# Antibody Fv variants against the bacterial toxin RelG

Target, toxin RelG: MAWRAELSPRALKQLSKLDKPTARRIIDYLRETASGEDPRSRGKGLTGNLAGLWRYRVGNYRIIASIEDDELLILAINIDHRSRIYR

Starting Fv, numbered sequentially along each chain: VH: QVQLQQSGPRLVRPSQTLSLTCAISGDSINKRRVSWSWIRQSPSRGLEWLGRTYLGYGRTDDYAVSVKSRITVNPDTSRNQFTLQLNSVTPEDTALYYCARGYKSDLTIHQVFDYWGQGTLVTVSS VL: QSALTQPASVSGSPGQSITISCTGTSSDFDFYGSVSWYQQHPDKAPKVLLYEVSKRASGVSSRFSGSKSGNTASLTISGLQAEDQADYHCSSDENLIIDVFGGGTKLTVL

Co-folded model of the target and the binder:
Amino acid sequence: MAWRAELSPRALKQLSKLDKPTARRIIDYLRETASGEDPRSRGKGLTGNLAGLWRYRVGNYRIIASIEDDELLILAINIDHRSRIYR
Amino acid sequence: QVQLQQSGPRLVRPSQTLSLTCAISGDSINKRRVSWSWIRQSPSRGLEWLGRTYLGYGRTDDYAVSVKSRITVNPDTSRNQFTLQLNSVTPEDTALYYCARGYKSDLTIHQVFDYWGQGTLVTVSS
Amino acid sequence: QSALTQPASVSGSPGQSITISCTGTSSDFDFYGSVSWYQQHPDKAPKVLLYEVSKRASGVSSRFSGSKSGNTASLTISGLQAEDQADYHCSSDENLIIDVFGGGTKLTVL
């Protein structure tokens, strides 16, 4: 069983605004996470109004993902710069 | 089996609004891994992607720069269909119009159009 | 022309190999550059042949192969057959969001 990673149109739009080395790091991180046995072995589950979603970090960026167990899919839905958001 | 069935007028007068409908069977318009696009083809411009709508995780619409001021792609979840609305048409909008499903299989940056409608030839003329 | 340049036509004889080029000018094409190829017979909608540069769509013959080096992607058809006579379109994106097509290449099988 192999996991896959994908970017939603929103996340792709966000990724398109980043410099290329940073975008490559995020893509590589998601690819590496999908190649592992458990996509939840990294990152953290979210609570509150984002309950049920997962969060990964790459450098100064936060990646919000939906982990779709039935499809073995990590779907990145939001990519944002963590240093601009107060906790 | 995914099928895309197009409908709409074949003749539109200049300055009017071109409206086409694409009905989806065998798939859901809000499927998380796909988006829904309009693409047109003419002898002078070849294939030209016009825009897309995506409903999987919140609505996201993207439009080609050349038509961005005039185009809307509207989903209708209750009828499992989506429409093209192109305002203020001119004879240069005469083309064969297709709807298509866009799909990504991996961390591809580019979408693959794996199912297409039958095509609707629209003539813009007085 | 569009952001992707293809030759207007190519020709070959049955059994030969031919290559159709697709050249982008954007730095995004070079850097992110995922490319798809579509075959279109007369009066038919396009049909996807290749995606992600070189991966074949379901049911597509291994005679179709793809590659990309820098700003140029290539579709190669080996063992050319009469039914390969069609228009061929490459596709990619601008700025990760905007889908673009090449101008198309008419393949004639002699």

All structures and binding effects here were computed, and would need confirming by experiment.

## Light-chain L96G

Light-chain L96G, in CDR-L3, was computed to be unfavorable. The leucine had rested against L12, L15 and S16 on a target helix, whereas the variant could not be placed reliably on RelG. Glycine has no side chain to cover those leucines, so a hydrophobic anchor was probably lost. The starting design remained the baseline.

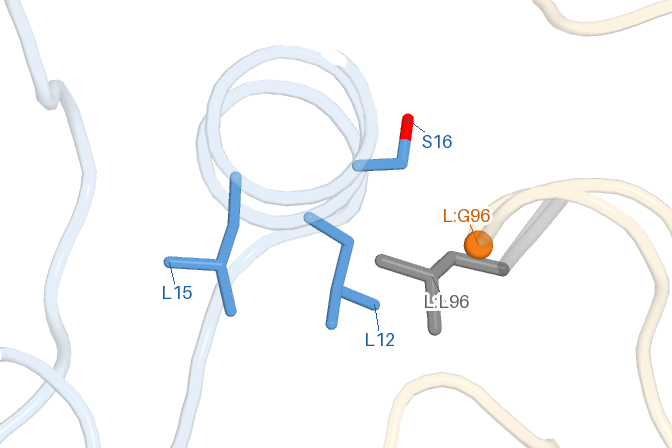
Light-chain L96G is shown with the old side chain in gray, the new residue in orange and target L12, L15 and S16 in blue. Only one of the repeated predictions is pictured each time, with dashes for its possible hydrogen bonds; the text counts only contacts that most of the models share.

## Heavy-chain R33E and light-chain F31S

The predicted effect of heavy-chain R33E with light-chain F31S was negative. In CDR-H1, R33 had formed a salt bridge with target E6 and touched target L73, while F31 in CDR-L1 had lain against target K20. The variant's binding geometry was uncertain. Charge repulsion and the missing aromatic ring were both plausible causes, and neither change was kept.

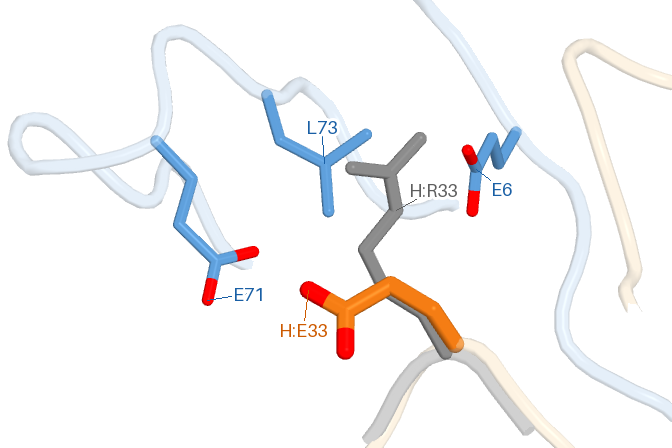
Heavy-chain R33E is overlaid on the earlier pose, beside target E6, E71 and L73.

## Light-chain L96Y and I97E

Together, light-chain L96Y and I97E were expected to reduce affinity, leaving the baseline as it was. The original CDR-L3 pair had covered target L12, K13, L15 and S16, and no dependable model of the new contacts emerged. Tyrosine may have been too bulky, or glutamate too polar for a partly hydrophobic patch.

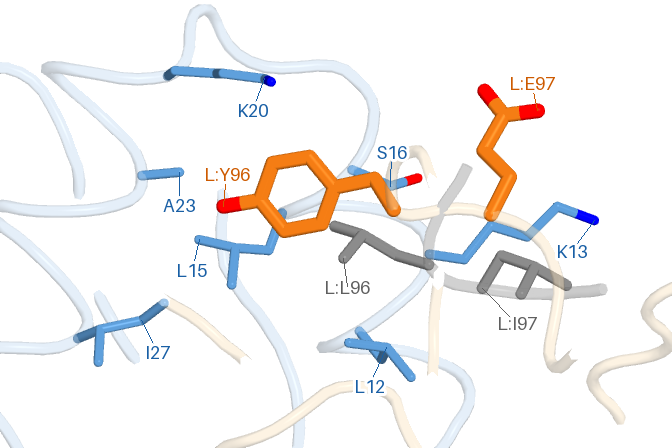
Light-chain L96Y and I97E appear with target residues including L12, K13, L15 and S16.

## Heavy-chain R33Y

Heavy-chain R33Y was computed to be roughly neutral and was not adopted. Tyrosine gave up the salt bridge to target E6, but stayed against target L73 and hydrogen-bonded to target E71. One polar interaction apparently compensated for another.

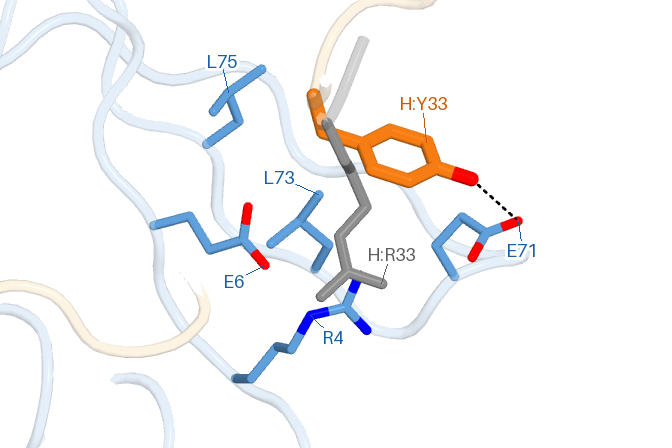
Heavy-chain R33Y is drawn with target R4, E6, E71, L73 and L75.

## Light-chain D93T

Light-chain D93T had a positive predicted effect and became part of the baseline. Neither residue at this CDR-L3 position made a consistent target contact. Elsewhere, heavy-chain Y57 gained packing against target P9, and heavy-chain D61 a backbone hydrogen bond to target K13. The benefit seemed indirect, and local contacts did not explain it.

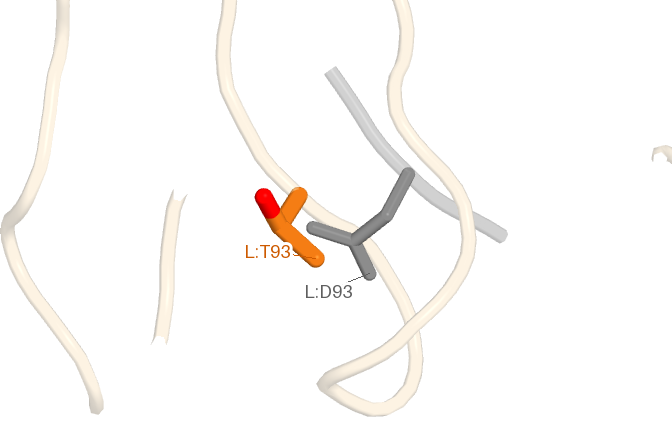
Light-chain D93T is shown with no target residue near enough to draw.

## Heavy-chain K104R and D106G

The CDR-H3 changes K104R and D106G were expected to enhance affinity greatly. Previously, heavy-chain K104 had only grazed target L7, and heavy-chain D106 target R31. Now R104 hydrogen-bonded to the backbone of target L7 and leaned on target L12, while G106 made a backbone-to-backbone hydrogen bond with L7.

Arginine's longer reach and glycine's flexibility probably helped the loop settle against the target strand, although their contributions could not be separated. Both were carried forward.

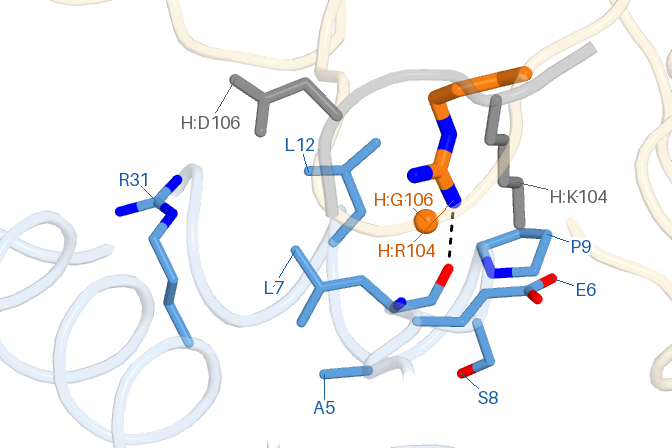
Heavy-chain K104R and D106G appear with target A5 through P9, L12 and R31.

## Heavy-chain R33G and R104G

Combining heavy-chain R33G and R104G was computed to be strongly unfavorable. R33 had formed salt bridges with target E6 and E71, and R104 had engaged target L7 and L12. Neither glycine held a lasting contact, and heavy-chain Y57 lost its hydrogen bond to target E6. Stripping both long side chains likely explained the size of the penalty, and the baseline kept its arginines.

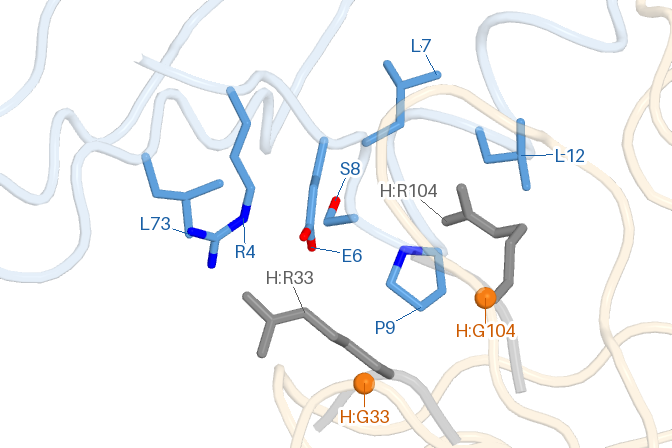
Heavy-chain R33G and R104G are shown with target residues including E6, L7, L12 and L73.

## Light-chain L96G on the updated baseline

In this background, the predicted effect of light-chain L96G was strongly negative, so leucine stayed. It had covered target L12, L15 and S16, whereas glycine merely brushed L12 and S16. Heavy-chain contacts also shifted, with Y57 trading its hydrogen bond to target E6 for one to target S66. This suggested that the leucine helped position the whole Fv.

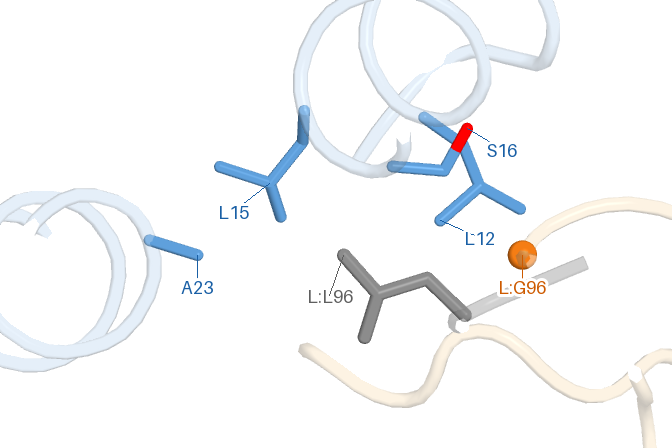
Light-chain L96G is drawn beside target L12, L15, S16 and A23.

## Heavy-chain D61E and light-chain F31D

Heavy-chain D61E plus light-chain F31D was expected to reduce affinity and was dropped. E61 in CDR-H2 preserved the backbone hydrogen bond to target K13, but light-chain D31 lost the ring's packing against target R24. Heavy-chain R33, R104 and G106 also lost interactions with target E71, L12 and L7, respectively. The missing ring was a reasonable suspect, though it was never removed alone.

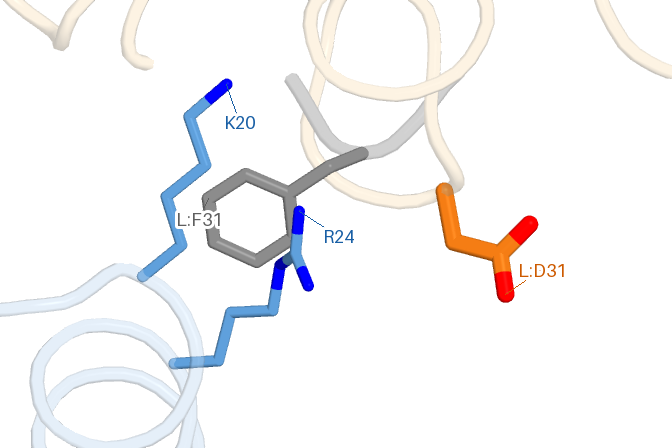
Light-chain F31D appears with target K20 and R24.

## Heavy-chain R33L

For heavy-chain R33L, the predicted effect was negative, and arginine was retained. Leucine lay against target E6 and L75 but could not replace the salt bridges to E6 and E71. Heavy-chain Y57 also lost contacts with target E6, S8 and P9. Since tyrosine had been tolerated earlier, this acidic patch seemed to need a polar partner, though not necessarily a charged one.

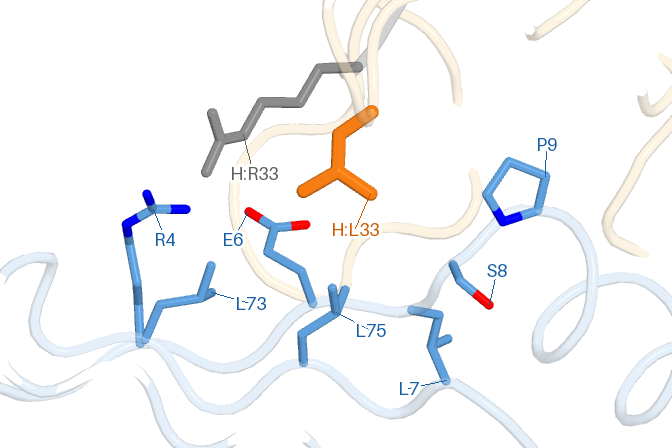
Heavy-chain R33L is shown among target residues including R4, E6, L73 and L75.

## Heavy-chain T60D and H110F

The variant with heavy-chain T60D and H110F was computed to be unfavorable and was not kept. In CDR-H2, D60 maintained threonine's contact with target P9 and added a salt bridge to target K13. Position 110 in CDR-H3 had no persistent target contact either way. However, heavy-chain G106 lost its backbone bond to target L7, and heavy-chain Y57 left target S8. Those losses may have outweighed the new charge pair.

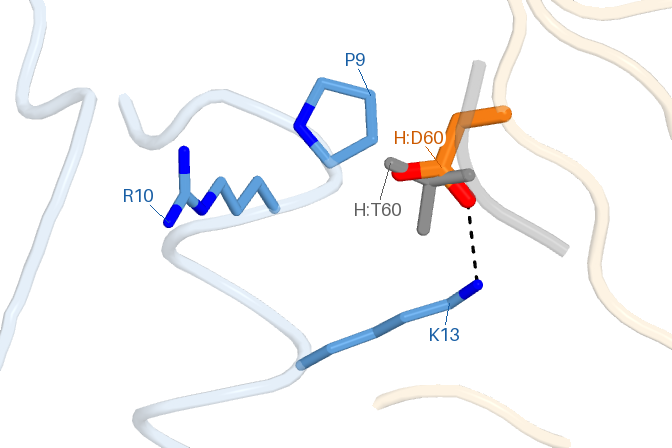
Heavy-chain T60D is drawn with target P9, R10 and K13.

## Heavy-chain L107K

Heavy-chain L107K was expected to reduce affinity, so the baseline stood. This CDR-H3 leucine had nestled between the target's strand (A5, E6, L7) and helix (I27, L30, R31), whereas lysine only skimmed R31. Burying a charge in that largely hydrophobic site was probably too costly, and new contacts elsewhere, such as heavy-chain I109 against target L12, did not compensate.

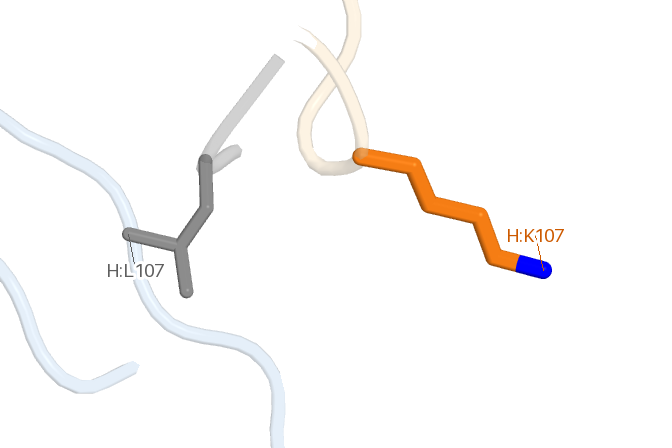
Heavy-chain L107K is shown with the old binder overlaid on the new pose and no target residue within drawing range.

## Heavy-chain T60V and light-chain D30G

Pairing heavy-chain T60V with light-chain D30G was computed to be favorable, and both joined the baseline. Valine kept threonine's contact with target P9 and also reached target R10. Light-chain position 30 made no regular contact before or after, but nearby Y32 gained packing against target R31. Better nonpolar packing or a more flexible CDR-L1 could have been responsible.

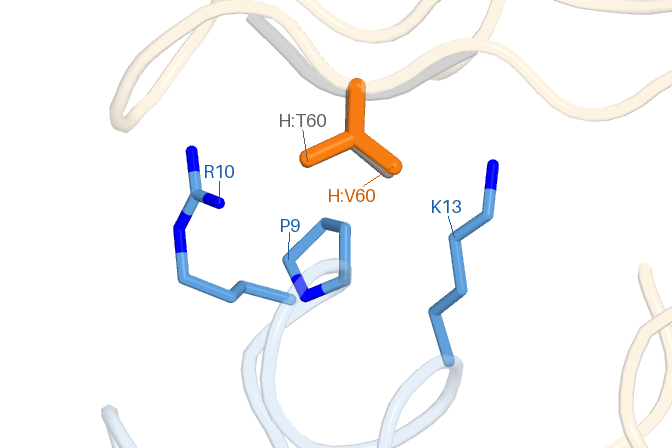
Heavy-chain T60V appears beside target P9, R10 and K13.

## Heavy-chain S105Y and G106N

Heavy-chain S105Y with G106N had a negative predicted effect and was set aside. Tyrosine lost serine's faint contact with target E6. Asparagine only grazed target R4 and A5, giving up glycine's backbone hydrogen bonds to target E6 and L7. Aspartate had also made little contact here, suggesting that a close approach favored glycine, although the tyrosine may have contributed.

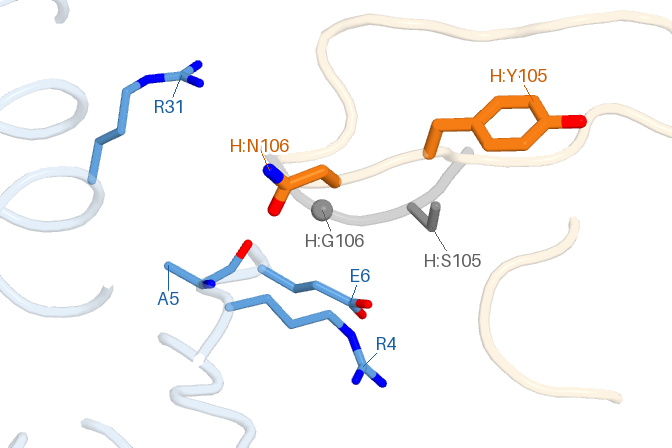
Heavy-chain S105Y and G106N are drawn with target R4, A5, E6 and R31.

## Light-chain Y32V

Light-chain Y32V was expected to enhance affinity and was adopted. The CDR-L1 tyrosine had touched target I27 and R31 and hydrogen-bonded to target D28 and the backbone of target R24. Valine made no stable contact, but neighboring light-chain F31 gained packing against target A23 and a backbone hydrogen bond to target R24. The smaller residue may have let the loop reseat, though the contacts did not fully explain the gain.

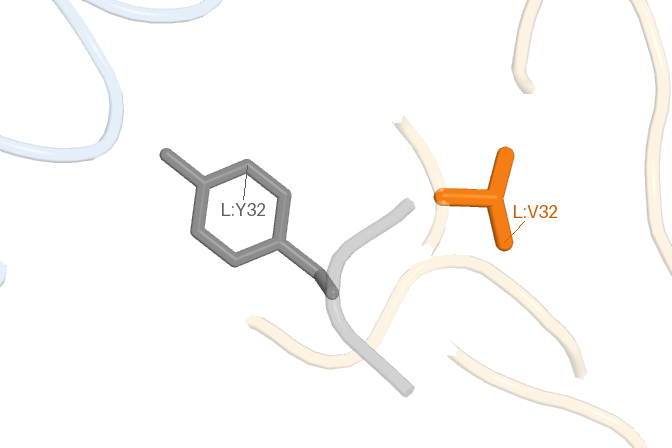
Light-chain Y32V is shown with the old binder superimposed on the new pose and no target residue close enough to include.

## The final design and what RelG favored

The best design carried heavy-chain T60V, K104R and D106G with light-chain D30G, Y32V and D93T. It was computed to be far more favorable than the start, with a confidently modelled interface.

Final sequence: VH: QVQLQQSGPRLVRPSQTLSLTCAISGDSINKRRVSWSWIRQSPSRGLEWLGRTYLGYGRVDDYAVSVKSRITVNPDTSRNQFTLQLNSVTPEDTALYYCARGYRSGLTIHQVFDYWGQGTLVTVSS VL: QSALTQPASVSGSPGQSITISCTGTSSDFGFVGSVSWYQQHPDKAPKVLLYEVSKRASGVSSRFSGSKSGNTASLTISGLQAEDQADYHCSSTENLIIDVFGGGTKLTVL

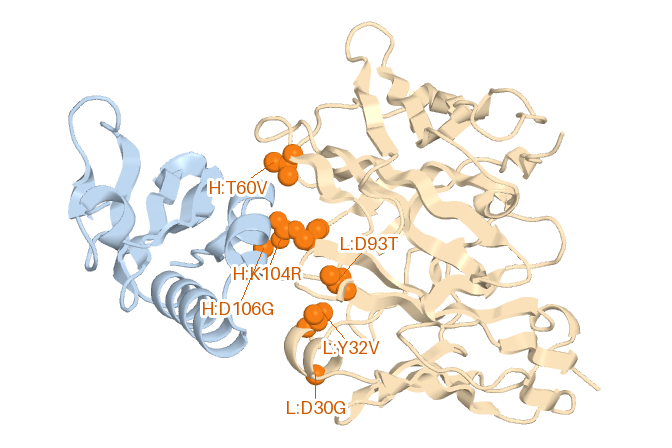
The final complex shows RelG in pale blue and the Fv in pale orange, with changed side chains as orange spheres.

The predictions favored hydrophobic anchors: heavy-chain L107 between the target's strand and helix, and light-chain L96 against target L12 and L15. Heavy-chain R104 and G106, as a pair, supplied hydrogen bonds to the target's backbone at L7. Heavy-chain position 33 suited arginine or tyrosine, either able to engage a target glutamate. With less direct support, the models also favored an aromatic ring at light-chain 31 and valine at heavy-chain 60. Small, uncharged side chains did well at light-chain 32 and 93 without steady contacts of their own.

The predictions argued against shrinking or charging the anchors, removing the polar group at heavy-chain 33, or adding bulk where CDR-H3 met the target strand.